An antibody Fv against a thioredoxin family protein

The starting design is an antibody Fv set against a thioredoxin family protein from Betaproteobacteria bacterium, with its heavy chain making most of the contact. Every structure and outcome here comes from computation, so read them as plausible estimates that no experiment has checked.

Target: MSADSRAPLSHVASAAELDALIAAPRPLLLTFTGPKCIICRQLAPMLNVVVQEHGDALASAKVDAEALTDLSERYEIRSLPTTMIIRDGKVADRITGFATAGKLREWIAQHAFS

Starting design: VH: EVQLVQSGPELKKPGASVKVSCKASGYGALVLPTNWVRQAPGQGLEWMGWIYMSTGRLTYADDFKGRFVFSLDTSVSTAYLQISSLKAEDTAVYYCERTVDIDNWGQGTLVTVSS VL: DIQVTQSPSSLSASVGDRVTITCITSTDTSTDINWYQQKPGKVPKLLISGASALQPGVPSRFSGSGSGTDFTLTISSLQPEDVATYYCLQDEDKPATFGQGTKVEIK

The two are predicted to dock like this:
């Protein structure tokens, strides 16, 4: 079974949809991506693995940074990919660029569930 | 593939003004900022600030608040750095830079200020 | 502005040596540190983003580590093509700040 057969992270369609995800009581893993971002393609299977491992305990979503420019500006995105954990309505931490599933797992444990 | 092409070298006298251009071509996420970086001869890099190409929102580093003005013309995908009341200490190479996932640097514009 | 202190200002090492460059910030910057390489006569190039994420095409002998205020760039086995000046950049939500640079030479 390849990583491509797993459900990918859902796109946020609007700022209102993101606000609803943030308002929910569970932590949110949010990643900003773009259609021609090579590192984004490399990161996607790593994110899919760790999101699957957390099931319903971790909400997850992705944002097309060029489609939702208001969100890109709100979170001051300066490069792609940018991945963040939102907890209690606030950004707990963010990382840029590629990360392995192992690094993501440790990072999520530290910032979403500790 | 993003390419950043800057305007050519400038020789100016103290008190004059200069406007450096940085034209982007190829795919680029316009929501991401254009950065300006200065390098005086034989010296290190200095981050001057950034401007968001999509909105014009900008930030200057403290040492560059005043005589340095960023602007943009989205119709030609071009960012500008204007320096007024030039001083000899403004002699430097000025770079523009944009990062999507990979960093892209302009070739640099040498501004020489000499009496 | 956040102050960034980079050390050493220069170093000379033999091919194959392990090289370590440090970057200390005046306040906690989490992992918002980038490392750049500038070879003589060339434009700068991003090597490492987010303290530890290696950019595509960068040789695996380069690595970055640290969080908070103390950050390190390591070249595990120095090569002749690594002669350059290396800069750290803190890129927190405040204005970004470069370190003063570390010039790396052979011998």

Binder residues carry H: or L: for the heavy or light chain, target residues have no prefix, and numbering is sequential along each chain. In CDR-H1, H:Y27 lies against P35, K36 and E66, while H:L32 nestles among I77, R78 and L80. From CDR-H2, H:Y52 hydrogen-bonds to the I77 backbone and H:R57 forms a salt bridge with E76. In CDR-H3, H:V100 pairs backbone to backbone with L80, and H:D101 bonds to the main chain of I38 and I39. The light chain rests L:P56 on I39 and offers L:D91 to R78. Each design is made from, and compared with, the best so far, which I call the incumbent.

1. The H:Y27R, H:L32I variant probably binds far less strongly, going by the prediction, and the starting design remains the incumbent. There, H:Y27 provides a broad ring for packing and a hydrogen bond to E66, and H:L32 fits against the loop from I77 to L80. Arginine gives up the ring and isoleucine branches closer to the backbone, so either could spoil the fit. The variant cannot be placed reliably, leaving its contacts unknown.

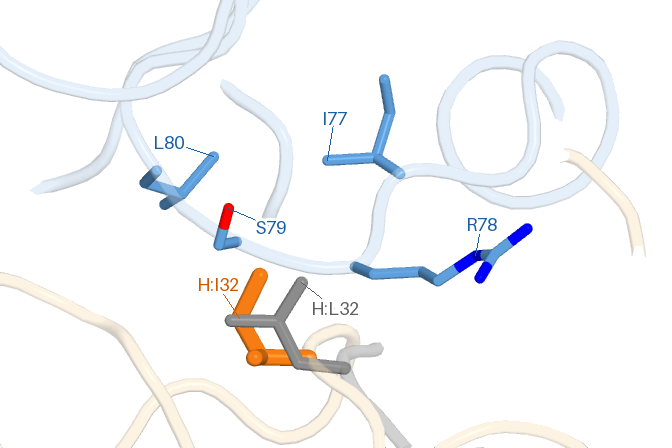
H:L32I beside target I77, R78, S79 and L80, with the old side chain gray, the new one orange and target residues blue. Only one of the repeated predictions is pictured each time, with dashes for its possible hydrogen bonds; the description keeps to bonds found in a majority of the models.

2. Here's what H:Y27R and H:D101G do to this binder: they sharply lower predicted affinity. H:D101 normally touches C37 and I39 and bonds to the backbone of I38 and I39. Those two begin a helix, where exposed amides suit a carboxylate, and glycine has nothing to offer them. That is a plausible cost, but the tyrosine goes too, and there is no dependable complex to inspect.

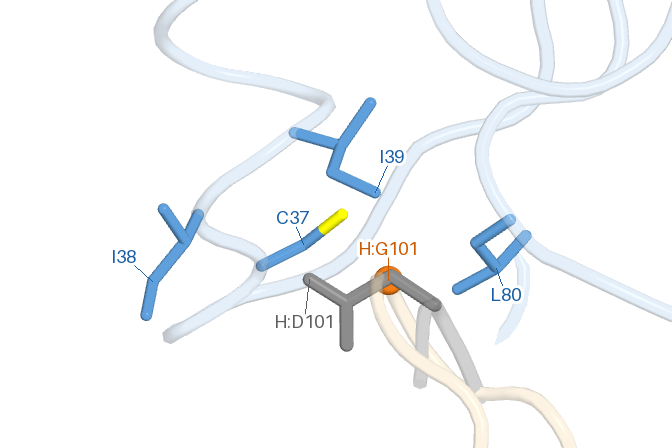
H:D101G with target C37, I38, I39 and L80.

3. H:L30F with L:P56W appears to impair modelled binding severely. In the incumbent, H:L30 only grazes E66, and the compact ring of L:P56 sits on I39. Both replacements are bulky aromatics, so crowding is conceivable, though the variant's position on the target is too uncertain to say where.

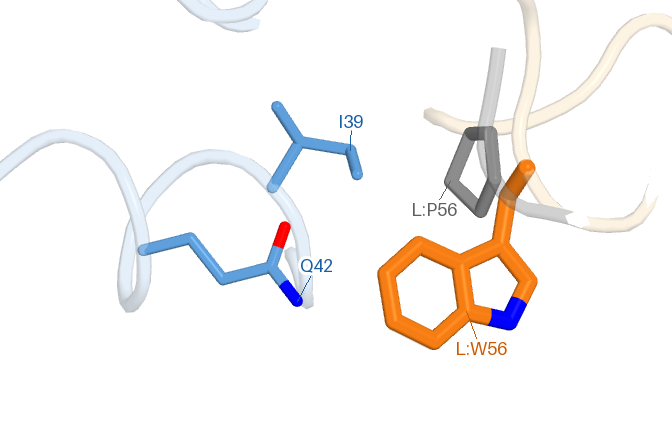
L:P56W near target I39 and Q42.

4. The H:Y52F, L:T31I variant is expected to show much weaker binding than the incumbent. Phenylalanine lacks the hydroxyl with which H:Y52 reaches the I77 backbone, while isoleucine replaces a threonine that only brushes I95. The missing hydrogen bond may matter, but with no trustworthy placement I cannot separate the two mutations.

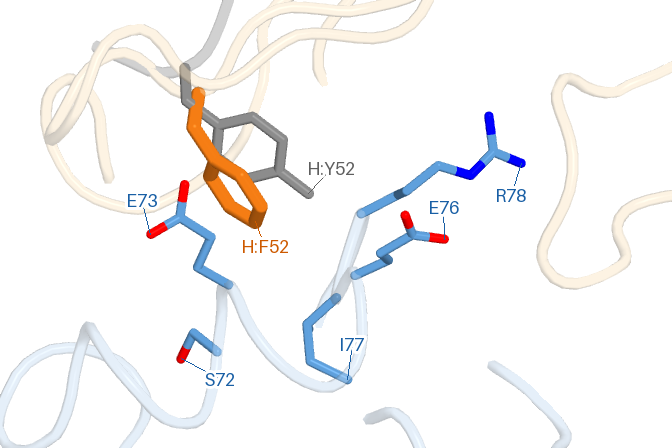
H:Y52F among target S72, E73, E76, I77 and R78.

5. As for H:Y27W, H:V31Q and H:V100A, the binder ends up with far worse predicted binding. H:V31 ordinarily tucks among A65, E66, T69 and S72, where a long glutamine may not fit. The ring facing P35 and K36 also grows, and the residue paired with L80 shrinks. No convincing arrangement emerges to show which change hurts.

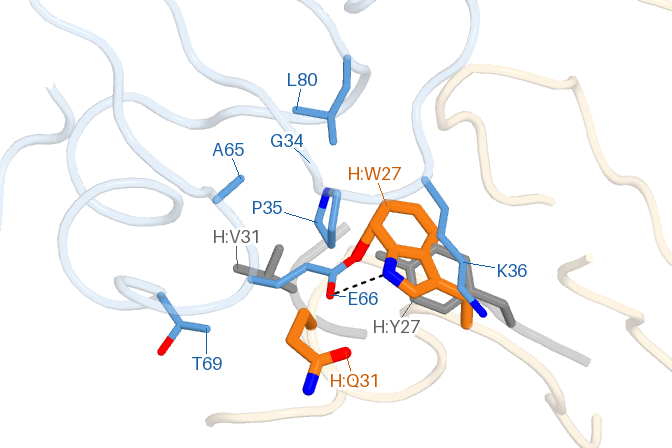
H:Y27W and H:V31Q with target P35, K36, A65, E66 and T69.

6. The H:Y27V, H:T55R, H:V100L variant is computed to bind far less strongly, so we still have the starting design. Valine cannot reproduce the tyrosine's reach or its bond to E66. Arginine might seem a good partner for E73, which H:T55 touches, and leucine adds bulk near L80, but the complex is too uncertain to judge either. Every design replacing H:Y27 has fared badly, although always with other mutations present.

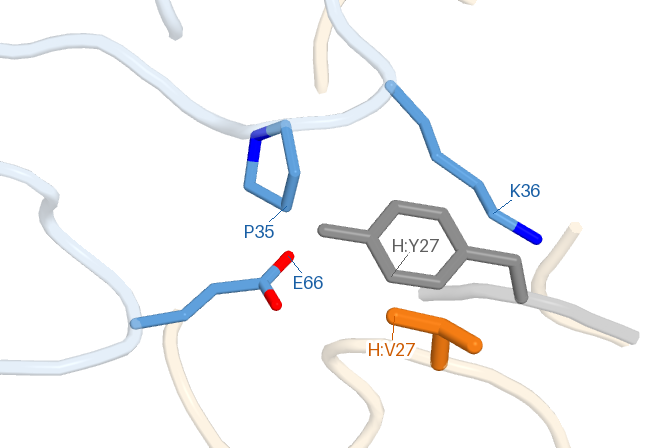
H:Y27V beside target P35, K36 and E66.

7. Here's what H:T55S and L:D91N do: they raise predicted affinity, and this design becomes the incumbent. Where threonine merely leaned on E73, serine hydrogen-bonds to it, perhaps because losing the methyl frees the hydroxyl to turn. L:N91 keeps the backbone hydrogen bond to R78 and exchanges the salt bridge for a neutral side chain's hydrogen bond. Elsewhere, the H:A29 backbone lets go of E66. The gain belongs to the pair, since neither mutation is tested alone.

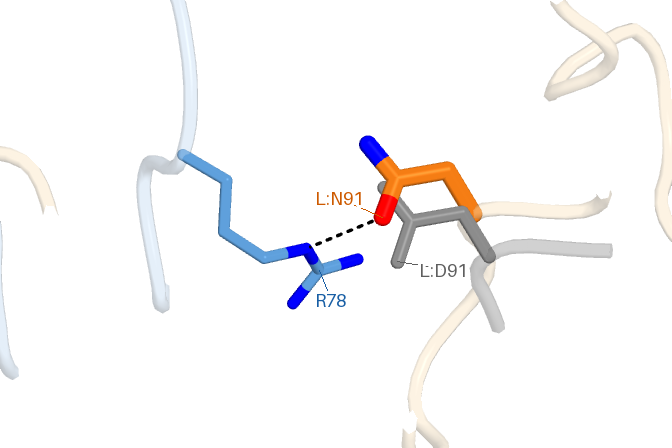
L:D91N facing target R78.

8. H:V31T, H:Y52F and L:A53T together appear to impair predicted binding greatly, and none is kept. H:T31 touches E66 and T69, where valine reached A65, T69 and S72. H:F52 lies against E73 and E76 without the bond to I77. L:T53 retains alanine's contact with F98 and adds both a bond to that residue's backbone and contact with I39. These gains seem too small to cover the losses, which extend to H:A29 on E66, H:L32 on R78 and L:P56 on I39.

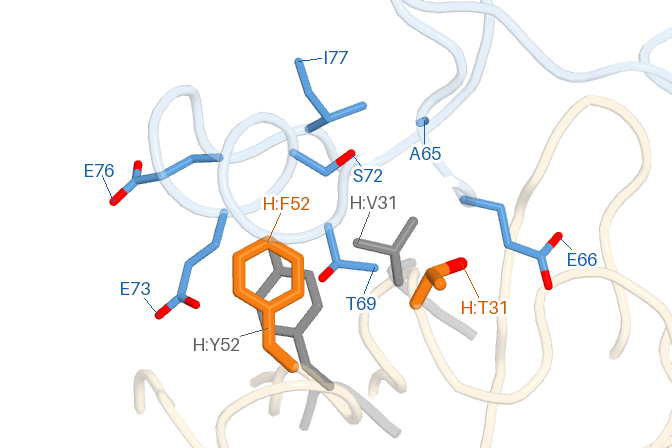
H:V31T and H:Y52F with target A65, E66, T69, S72, E73, E76 and I77.

9. The H:S54K, H:L58P, L:D32N variant is expected to show stronger binding than the incumbent, and takes its place. H:K54 gives up serine's hydrogen bond to E73 and lies along T69. E73 instead gains a salt bridge from H:R57 and contact with H:Y52, while H:A29 leaves E66. Position H:58 has no lasting target contact either way, and L:N32 only skims R94, as aspartate did, along with T96. The benefit may be indirect, through CDR-H2 settling differently around E73.

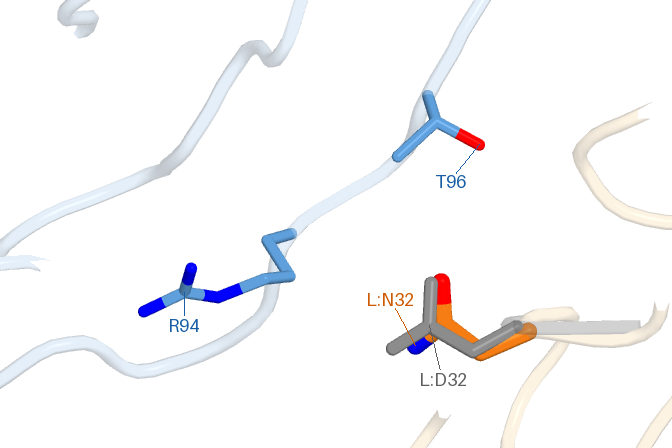
L:D32N near target R94 and T96.

10. As for L:S30W and L:P56H, the binder ends up binding much worse in the prediction. Tryptophan spreads over D93 and H111 at the cost of serine's hydrogen bond to D93, and histidine loses proline's hold on I39. The light chain picks up contacts with D93, R94 and T96, but H:Y27 stops packing against P35 and E66, as does H:V100 against L80. I suspect the Fv shifts at the heavy chain's expense.

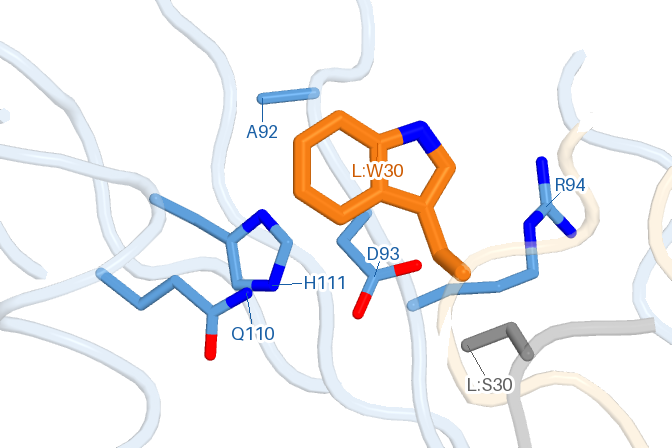
L:S30W with target D93, R94 and H111.

11. The H:V31T, H:K54R, L:A96L variant probably binds less strongly, as modelled, so design 9 stays. Threonine keeps A65 and E66 but loses T69, and arginine lies on T69 as lysine did. Leucine makes real contact with R78, which alanine scarcely reached, while H:V100 loses its packing against L80. The lost packing may outweigh the gain, though no single mutation can be blamed.

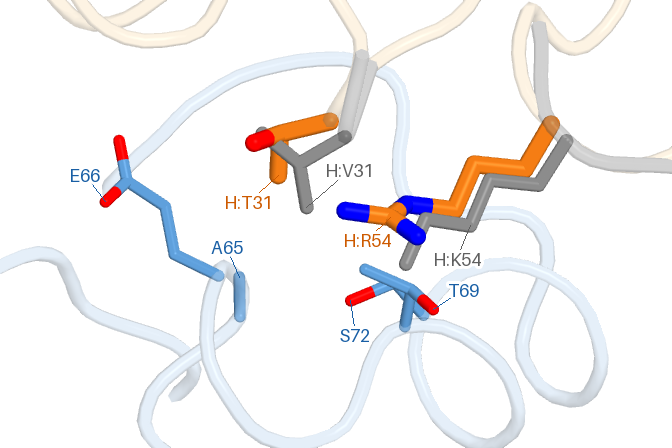
H:V31T and H:K54R beside target A65, E66, T69 and S72.

12. Here's what L:N91E and L:E92K do: they raise computed affinity, and both are carried into a new incumbent. L:E91 restores a salt bridge to R78 while keeping the backbone hydrogen bond. Next door, a glutamate with no stable partner becomes a lysine paired with D93. Each charge now faces its opposite on the target, which plausibly explains the gain even though H:V31 slips off A65.

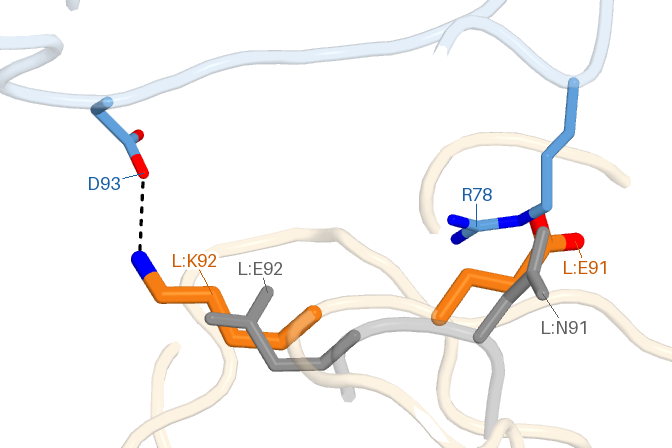
L:N91E and L:E92K with target R78 and D93.

13. H:V31T, L:A53T and L:A96L appear to have little net effect on predicted binding, and the incumbent stands. H:T31 touches E66 and T69 just as valine does. L:T53 adds a hydrogen bond to the F98 backbone, and L:L96 reaches R78 where alanine had no regular contact. The extra contacts do not explain the level result; perhaps the cost of stripping water from new hydroxyls offsets them.

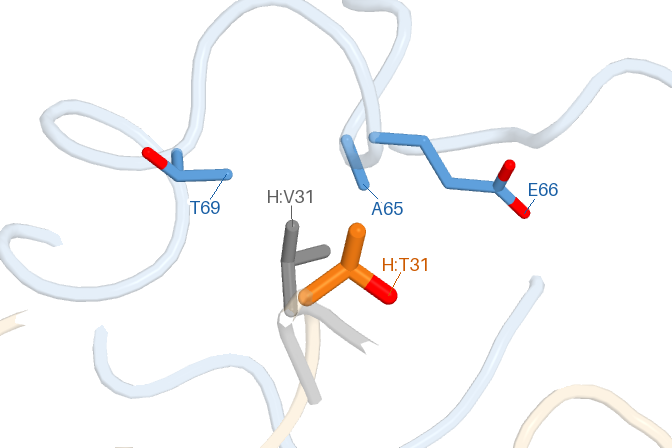
H:V31T against target A65, E66 and T69.

14. The H:Y52F, L:A53T variant is predicted to show weaker binding than the incumbent. L:T53 again bonds to the F98 backbone. H:F52 keeps E73 and adds E76 but loses the bond to I77, while H:K54, H:S55 and H:R57 make new hydrogen bonds to E73. Since L:A53T was part of the neutral design 13, and every design with H:Y52F falls behind, I infer that the tyrosine hydroxyl is useful, though it is never removed alone.

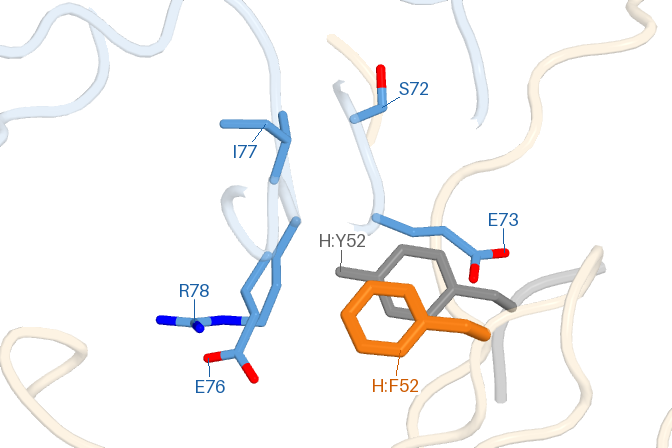
H:Y52F near target S72, E73, E76, I77 and R78.

15. As for H:V100D and L:A53T, the binder ends up with far worse modelled binding. Valine both packs against L80 and pairs with its backbone, whereas aspartate hardly reaches it. L:T53 now touches I39 and G97 as well as bonding to F98, but H:D101 and L:P56 both lose their packing on I39. A carboxylate is costly to bury beside leucine, which could unsettle this whole patch.

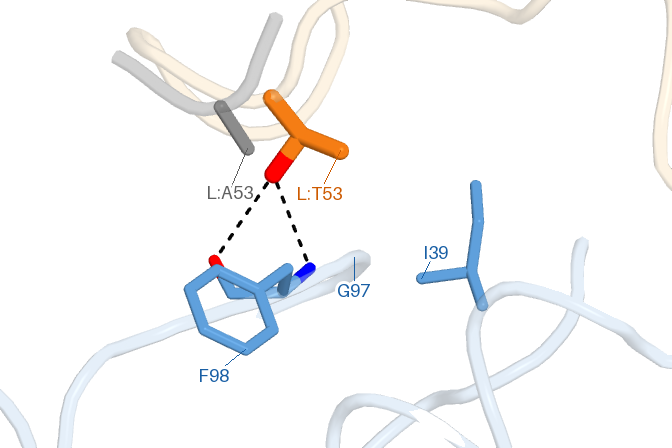
L:A53T with target I39, G97 and F98.

16. The H:V31T, H:V100D variant is computed to bind much less strongly. H:T31 preserves the contacts with E66 and T69. This time H:D100 keeps the backbone bond to L80, yet the side-chain packing is still absent. L:P56 again leaves I39, and L:E91 gains a bond to T96. Read with design 15, this suggests that backbone pairing is not enough and that L80 needs a well-fitting nonpolar neighbor.

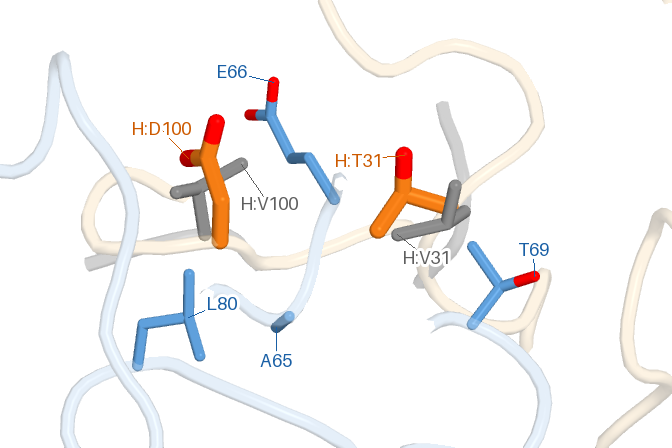
H:V31T and H:V100D with target A65, E66, T69 and L80.

17. Here's what H:M53R and H:T99I do: they lower expected affinity by a wide margin. Neither methionine nor arginine at H:53 engages the target consistently, and isoleucine sits on S79 as threonine did. The contacts do not account for the drop. An effect on the shape of the binder's own loops is possible, but that is a guess.

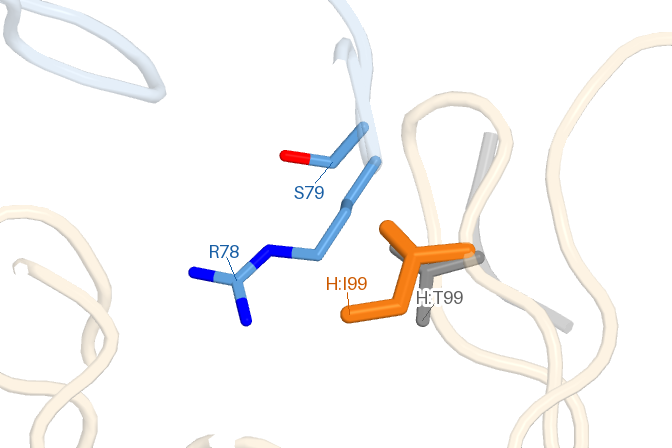
H:T99I beside target R78 and S79.

18. H:S55H with L:S30V appears to impair predicted binding badly, and the incumbent is unchanged. H:S55 hydrogen-bonds to E73 and L:S30 to D93, and both bonds vanish. Histidine only grazes D70 and E73, while valine makes glancing contact with D93, I95 and W107. H:V31 regains A65, but L:P56 loses I39. Small hydroxyl side chains seem better matched to these carboxylates, though the loss cannot be divided between the sites.

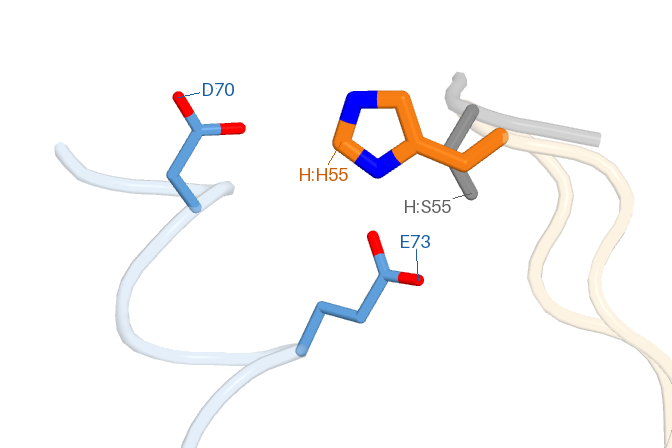
H:S55H near target D70 and E73.

The best design overall is design 12, predicted to bind far better than the start and with a confidently modelled interface. It carries H:S54K, H:T55S, H:L58P, L:D32N, L:D91E (by way of asparagine) and L:E92K.

Final design: VH: EVQLVQSGPELKKPGASVKVSCKASGYGALVLPTNWVRQAPGQGLEWMGWIYMKSGRPTYADDFKGRFVFSLDTSVSTAYLQISSLKAEDTAVYYCERTVDIDNWGQGTLVTVSS VL: DIQVTQSPSSLSASVGDRVTITCITSTDTSTNINWYQQKPGKVPKLLISGASALQPGVPSRFSGSGSGTDFTLTISSLQPEDVATYYCLQEKDKPATFGQGTKVEIK

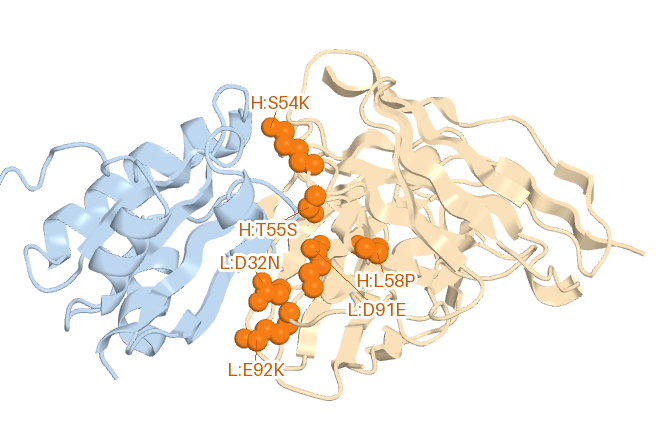
The whole final complex, with the target pale blue, the binder pale orange and side chains that differ from the start as orange spheres.

The predictions favor a binder that keeps its grip on the target's I77 to L80 loop and on the helix beginning at I38. That means tyrosine at H:52 for the I77 backbone, a compact hydrophobic valine at H:100 for L80, and aspartate at H:101 for the backbone of I38 and I39. Around these, they favor retaining the packing of H:Y27 on K36, H:L32 on I77 and S79, H:T99 on S79 and L:P56 on I39. Position H:31 suits a small branched residue against E66 and T69, with threonine showing no advantage over valine.

The predicted gains come from changes in CDR-H2 and the light chain, near the target's charged residues. The favored arrangement has serines at H:55 and L:30 for E73 and D93, glutamate at L:91 for R78, and lysine at L:92 for D93. Because the mutations came in groups, each preference is an inference. On that evidence, avoid a charge beside L80, bulky replacements for the serines or L:P56, and the removal of side chains that bond to the target's backbone. Added contacts, such as those of L:A53T and L:A96L, do not by themselves promise better predicted binding.